# A helical minibinder against a PadR family regulator

The starting design was an 84-residue minibinder that laid its second helix across a PadR family DNA-binding transcriptional regulator from Cytophagales, with support from its third helix. All structures and binding outcomes described here were computed, and none was measured.

Target sequence, possibly one domain of the protein: MYIRFMNSTELLKGTLTTILLKLLDENGKMYGYELTQKVKELSDNKILIKEGSLYPALHKLLSDGLVEVETVNVGKRIRKYYSITKQGQERKIALYNELSEFIKTIQHIVFPHQKASFL

Starting binder sequence: SKLEKEIEKELKEIKKILKELERKASKKFKDKVEEYRMDYAEDVADYQVAKKNGDKEAAKKLLKWLKNFKKALKDLLKEVEKDN

Co-folded model of the target and the binder:
């Protein structure tokens, strides 16, 4: 049985950086609002990234050199576009493996008698 | 510091305008208001990083941007009020 709280702040924290790197790798540079809208779309409106989670995660990715930021004038406003770096692409692959192993581990613990019929 | 107090004042004023926009904006403006709300949240997060790091150059740039952002928000509020 999956944990039924897929929108849980704790569950999202564990996967948010992986999701952000995936989106930036696939879509090129994006700004914060676009990132939240894309996640909402891909999750059928089930995952709504809160701003309190998004920007700290982006700042961590920036600090780690996994993304970079470009500022652009939009009318009277400055907008920041984030893009994945080469190091970020490499880290994305490692994060996929870590997430896959975590999911397998949790599935084994929660569904110890689960058969291939759930596949 | 004086710079931090100025930034925090601007952030409070911007938050008030955004709350007004959220209450008054019709469906026509909903996406723009949400986009600006996310921009505000980014500015709040950027301020916290600049403050933690003692980065006065980043804080000065942010203050300039906040004053321009406030002007853009006031312009949008006028448009929303005309639409009502």
């Amino acid at each position: 049985m999956y944990i039924r709280f897929m929108n849980s702040t704790e569950l999202l924290k564990g996967t948010l950086t992986t999701i952000l790197l995936k989106l930036l790798d696939e879509n090129g540079k994006m700004y914060g609002y676009e990132l939240t809208q894309k996640v909402k779309e891909l999750s059928d409106n089930k995952i709504l990234i809160k701003e309190g989670s998004l920007y700290p995660a982006l700042h961590k990715l920036l600090s780690d050199g996994l993304v970079e930021v470009e500022t652009v004038n939009v009318g009277k406003r400055i907008r920041k576009y984030y893009s994945i770096t080469k190091q970020g692409q490499e880290r994305k692959i490692a994060l996929y493996n870590e997430l896959s192993e975590f999911i397998k581990t949790i599935q084994h613990i929660v569904f110890p008698h689960q058969k291939a019929s759930f596949l | 510091s004086k710079l931090e107090k100025e930034i925090e004042k601007e952030l409070k004023e911007i938050k008030k305008i955004l709350k007004e926009l959220e209450r008054k904006a019709s469906k026509k403006f909903k996406d723009k208001v949400e986009e600006y709300r996310m921009d505000y949240a980014e500015d709040v997060a950027d301020y916290q990083v600049a403050k933690k790091n003692g980065d006065k150059e980043a804080a000065k740039k942010l203050l300039k941007w906040l004053k321009n952002f406030k002007k853009a928000l006031k312009d949008l509020l006028k448009e929303v009020e005309k639409d009502n």

On the binder's second helix, Met38, Ala41, Glu42 and Ala45 gathered around target Tyr55, and Glu42 also hydrogen-bonded to target Tyr82. Binder Glu35 and Asp39 paired with target Arg79, and binder Asp46 with target Lys80. From the third helix, Trp65 and Phe69 rested against Ile78 and Arg77 on a target strand. Each candidate was built on the best design so far, called the baseline, and compared with it.

## Glu35Asp + Ala72Thr

Computed binding went down with Glu35Asp + Ala72Thr. The shorter acid kept the hydrogen bond to target Tyr31 and the salt bridge to target Arg79, but no longer lay against that arginine. Binder Thr72 only grazed target Lys76. These small differences did not clearly explain the decline, and the starting design remained the baseline.

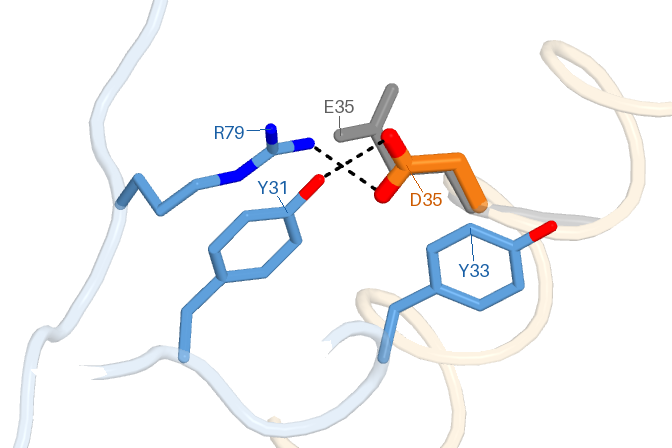
Glu35Asp beside target Tyr31, Tyr33 and Arg79, with the old side chain gray, the new one orange and target residues blue. Each close-up shows one of several predicted models, with close polar atoms joined by dashes; some don't hold up in repeat predictions, and the text doesn't count them.

## Glu35Ser + Trp65Tyr

Glu35Ser + Trp65Tyr outperformed the baseline in silico. Serine gave up glutamate's interactions with target Tyr31 and Arg79, touching only Tyr33, while tyrosine took tryptophan's place against target Ile78. Burying an acid carries a desolvation cost, which the lost bonds may not have repaid, but neither edit could be credited alone. Both were carried forward.

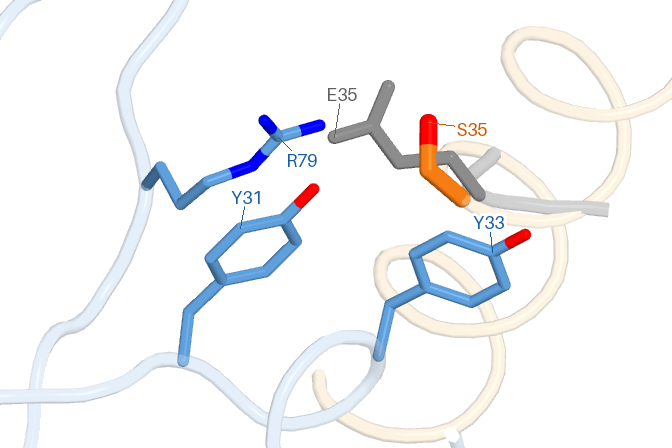
Glu35Ser with target Tyr31, Tyr33 and Arg79.

## Glu42Val + Val49Ala

Glu42Val + Val49Ala was predicted to be severely damaging and was discarded. Binder Glu42 had nestled among target Tyr55, Lys80 and Tyr82, and binder Val49 had met target His59. The edited binder could not be placed reliably. Valine cannot reproduce the hydrogen bond to target Tyr82, a plausible cause, although shortening position 49 may have contributed.

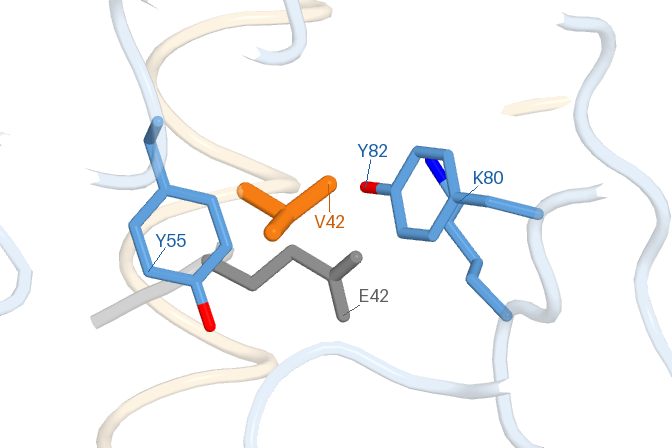
Glu42Val with target Tyr55, Lys80 and Tyr82.

## Glu42Trp + Ala72Trp

With Glu42Trp + Ala72Trp, computed binding went down steeply, and the baseline stood. Bulky indoles replaced both the acid bonded to target Tyr82 and the small alanine that by then touched target Arg77. No dependable bound arrangement emerged, so crowding at either site could only be suspected.

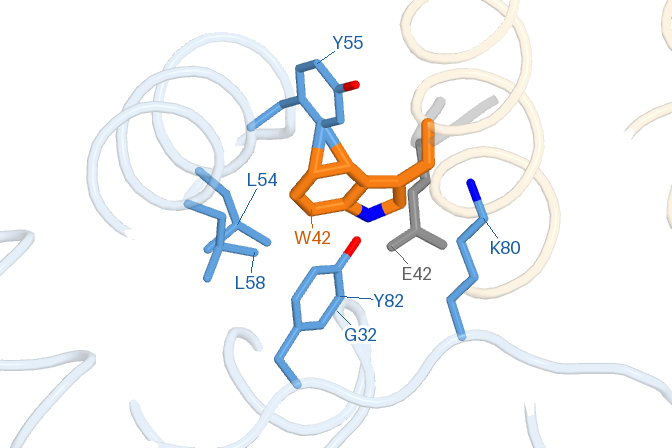
Glu42Trp among target residues including Leu54, Tyr55, Lys80 and Tyr82.

## Arg37Gln + Glu42Lys

The candidate Arg37Gln + Glu42Lys underperformed badly in silico and was dropped. It removed the arginine paired with target Glu51 and put a positive charge where glutamate had adjoined target Lys80. Repulsion between the lysines was a reasonable inference, but the binder's position was too uncertain to assign new contacts.

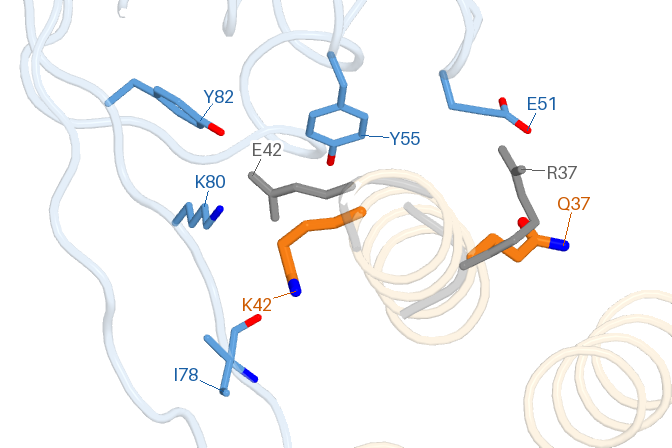
Arg37Gln + Glu42Lys with target Glu51, Tyr55, Lys80 and Tyr82.

## Glu34Tyr + Tyr65Leu

Glu34Tyr + Tyr65Leu was predicted to be damaging. Binder position 34 still touched target Tyr33, and position 65 still touched target Ile78, so the contacts offered no explanation. A preference for an aromatic ring at 65 was possible but was not tested alone. Neither edit was kept.

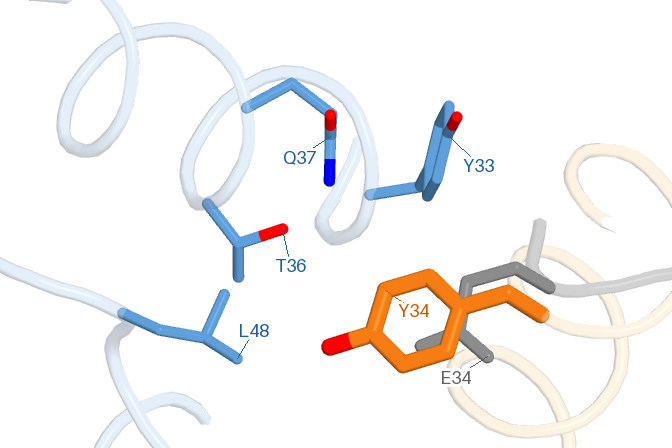
Glu34Tyr near target Tyr33, Thr36, Gln37 and Leu48.

## Ser35Trp + Ala41Leu

Ser35Trp + Ala41Leu sent computed binding far down and was set aside. Tryptophan contacted target Tyr31 and Arg79 instead of Tyr33, while leucine retained alanine's neighbours, target Glu51 and Tyr55. Elsewhere, binder Met38 lost its contact with target Glu51 and its backbone hydrogen bond to Tyr55, and binder Glu42 lost its packing against target Tyr82. The added bulk may have pushed the middle of the helix out of place.

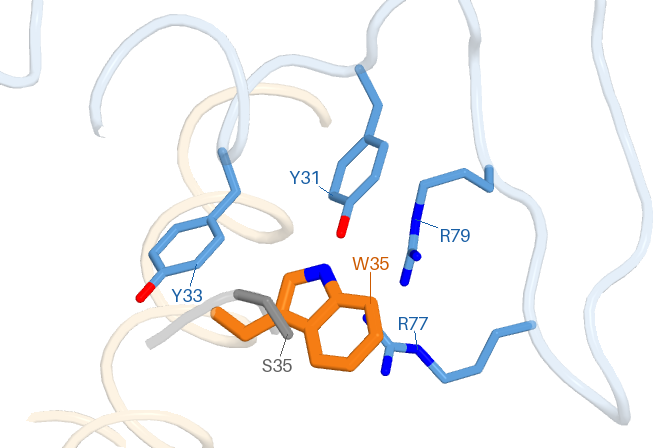
Ser35Trp with target Tyr31, Tyr33, Arg77 and Arg79.

## Ala45Phe + Asp46Tyr

Ala45Phe + Asp46Tyr was predicted to be advantageous. Alanine had reached only target Tyr55, whereas phenylalanine spread across Tyr55, Pro56 and His59. Tyrosine gave up aspartate's hydrogen bond to target His59 and salt bridge to Lys80, instead lying along that lysine and hydrogen-bonding to target Tyr82. The rings probably suited the nonpolar surface offered by tyrosine, proline and the hydrocarbon part of lysine. Both edits joined Ser35 and Tyr65 in the baseline.

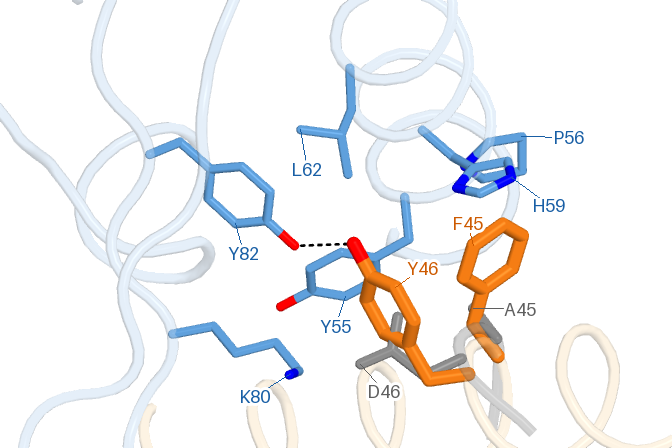
Ala45Phe + Asp46Tyr with target Tyr55, Pro56, His59, Lys80 and Tyr82.

## Ser35Asp + Ala41His

Against this new baseline, Ser35Asp + Ala41His underperformed in silico and was not retained. Aspartate added a hydrogen bond to target Tyr31 and salt bridges to Arg77 and Arg79, and histidine hydrogen-bonded to target Glu51. Binder Asp31, however, lost its hydrogen bond to target Tyr33. The new polar interactions may not have covered that loss and the cost of shedding water.

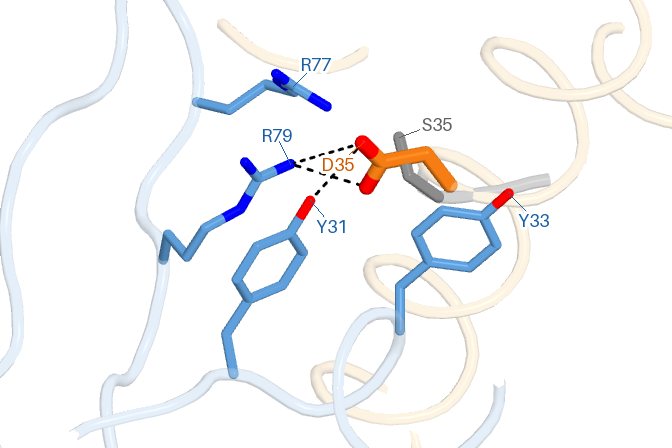
Ser35Asp with target Tyr31, Tyr33, Arg77 and Arg79.

## Ser35Lys + Phe69Leu

Computed binding went down for Ser35Lys + Phe69Leu, leaving the baseline unchanged. The edited positions kept their respective partners, target Tyr33 and Arg77. Binder Tyr65 gained contacts with target Thr71 and Lys80, while the bond from binder Asp31 to target Tyr33 disappeared. Lysine may have been unwelcome near target Arg79, or leucine may have covered Arg77 less well than a flat ring.

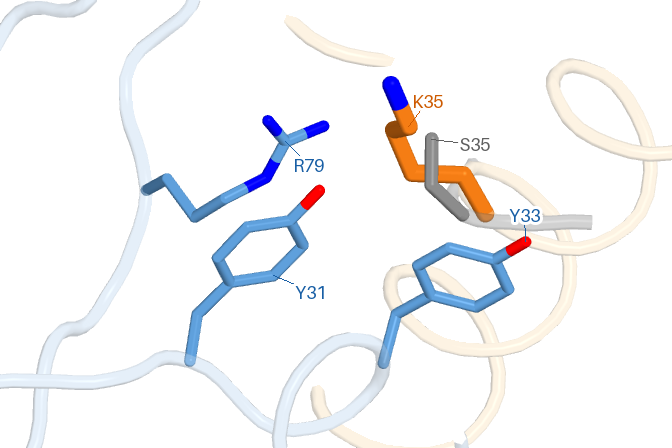
Ser35Lys with target Tyr31, Tyr33 and Arg79.

## Glu34Tyr + Glu42Phe

Glu34Tyr + Glu42Phe was predicted to be highly damaging and was rejected. Binder Glu34 had touched target Tyr33, and Glu42 had bonded to target Tyr82, but no trustworthy complex was obtained after the edits. Phenylalanine offered neither the charge nor the oxygen atoms of glutamate, which again pointed toward position 42.

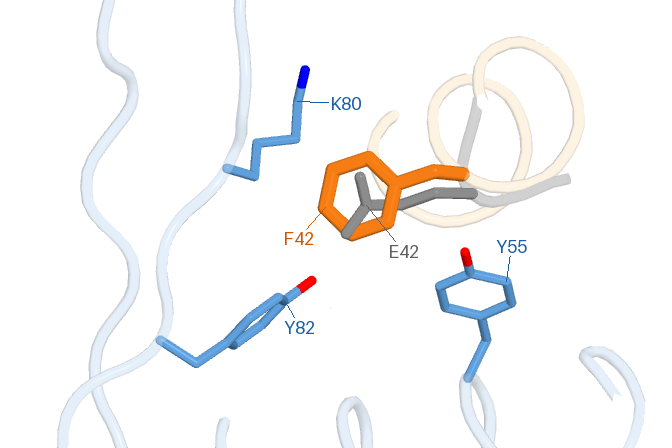
Glu42Phe with target Tyr55, Lys80 and Tyr82.

## Tyr36Glu + Phe45Ile

Tyr36Glu + Phe45Ile underperformed by a wide margin in silico. Isoleucine held on to target Tyr55 but lost Pro56 and His59. New salt bridges, from binder Glu36 to target Arg77 and from binder Asp43 to target Lys80, did not rescue the candidate. This suggested that broad ring coverage mattered more than extra charge pairs, and both aromatic residues stayed.

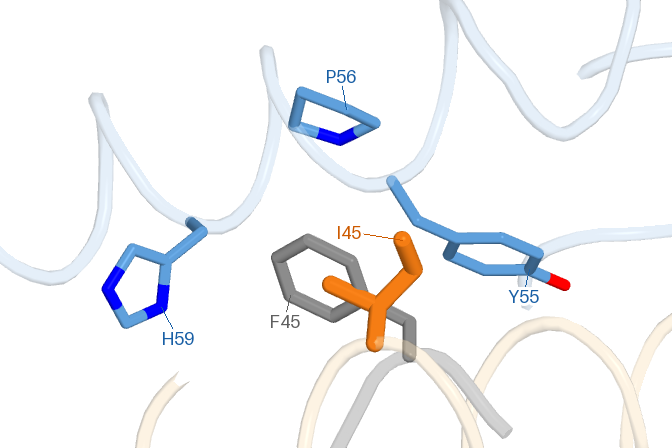
Phe45Ile with target Tyr55, Pro56 and His59.

## Tyr36Ile + Arg37Lys

The pair Tyr36Ile + Arg37Lys was predicted to be damaging and was not adopted. Isoleucine remained against target Arg77, but lysine did not maintain arginine's salt bridge to target Glu51. Gains elsewhere, including a hydrogen bond from binder Tyr65 to the backbone of target Ile78, were insufficient. Either the missing ring or the missing bridge could have contributed.

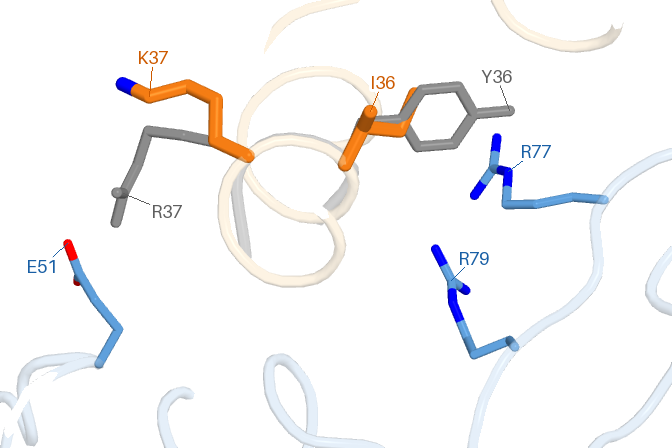
Tyr36Ile + Arg37Lys with target Glu51, Arg77 and Arg79.

## Arg37Thr + Glu42Gln

Computed binding went down sharply with Arg37Thr + Glu42Gln, so the baseline held. Threonine lost the bridge to target Glu51. Glutamine still lay against target Tyr55 and Lys80 but made no hydrogen bond to Tyr82, and a new bond from binder Glu34 to target Tyr33 did not compensate. Because glutamine nearly matches glutamate in shape, the result suggested that the carboxylate itself mattered.

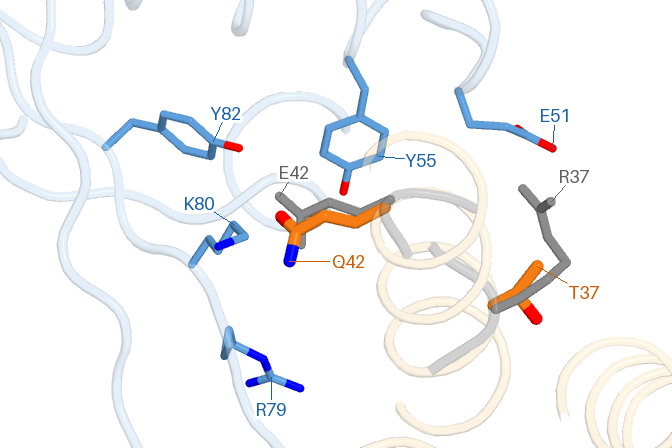
Arg37Thr + Glu42Gln with target Glu51, Tyr55, Lys80 and Tyr82.

## Arg37Ala + Met38Ser

Arg37Ala + Met38Ser was predicted to be tolerated, roughly matching the baseline without replacing it. The bridge to target Glu51 vanished, as did methionine's packing against Glu51 and Tyr55. Serine kept the contact with target Tyr33 and the backbone hydrogen bond to Tyr55, and also bonded to Tyr55 through its side chain. Binder Asp31 and Glu34 engaged target Tyr33 further. The bridge therefore seemed dispensable here, strengthening the case against the Glu42 edits that had earlier accompanied its removal.

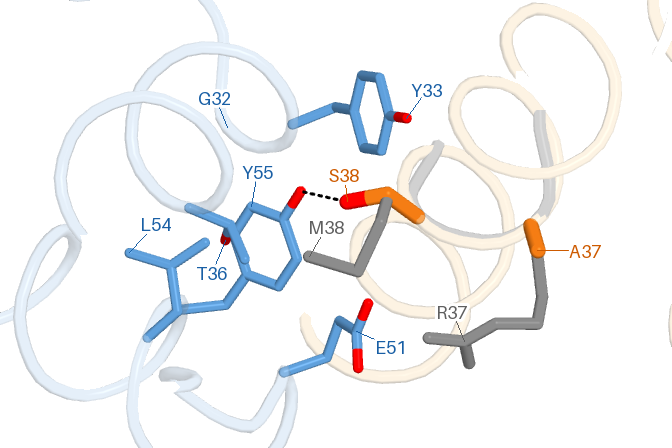
Arg37Ala + Met38Ser among target residues including Tyr33, Glu51 and Tyr55.

## Tyr36Asn + Ala41His

Tyr36Asn + Ala41His left computed binding about level and was not carried forward. Asparagine replaced ring contact with a hydrogen bond to target Arg77, and histidine touched target Glu51 as alanine had. This tolerance hinted that Ser35Asp had been the greater liability when paired with Ala41His.

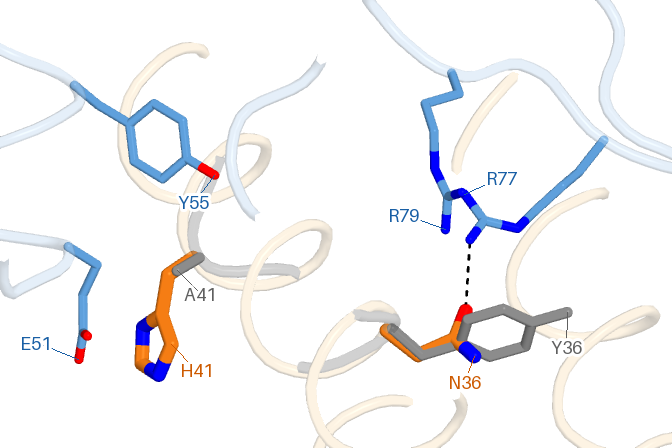
Tyr36Asn + Ala41His with target Glu51, Tyr55, Arg77 and Arg79.

## The final design

The best design carried Glu35Ser + Ala45Phe + Asp46Tyr + Trp65Tyr. It far outperformed the starting design in silico, and its interface was predicted with confidence.

Final binder sequence: SKLEKEIEKELKEIKKILKELERKASKKFKDKVESYRMDYAEDVFYYQVAKKNGDKEAAKKLLKYLKNFKKALKDLLKEVEKDN

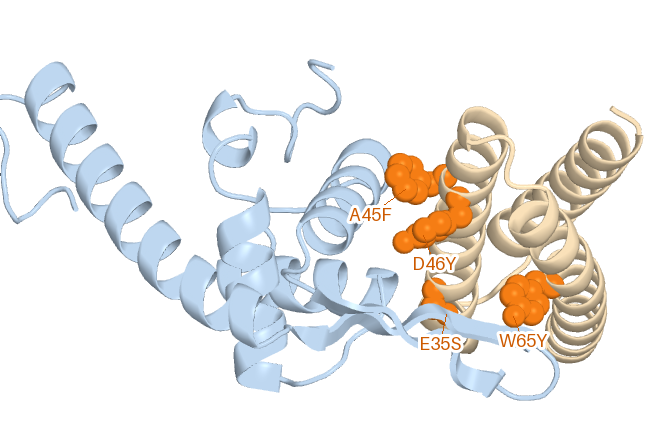
The final complex, with the target pale blue, the binder pale orange and side chains that differ from the start as orange spheres.

## What the predictions favored

The predictions favored a second helix with glutamate at position 42, lying against target Tyr55 and Lys80 and bonded to Tyr82. Every candidate that replaced it fared far worse, although each carried another edit. Beside it, they favored an aromatic pair: Phe45 over target Tyr55, Pro56 and His59, and Tyr46 along target Lys80. Small residues served well at binder positions 35 and 41, though histidine at 41 was tolerated in one pairing.

Along the target strand, the favored design used Tyr36, Tyr65 and Phe69 to cover target Arg77 and Ile78, while its unedited Asp39 paired with target Arg77 and Arg79. Binder positions 36 to 38 allowed some substitution where new hydrogen bonds formed. The predictions argued against combined bulk at 35 and 41, charged residues at 35, and trading interface rings for branched aliphatic side chains, and extra salt bridges were no assurance of better computed binding.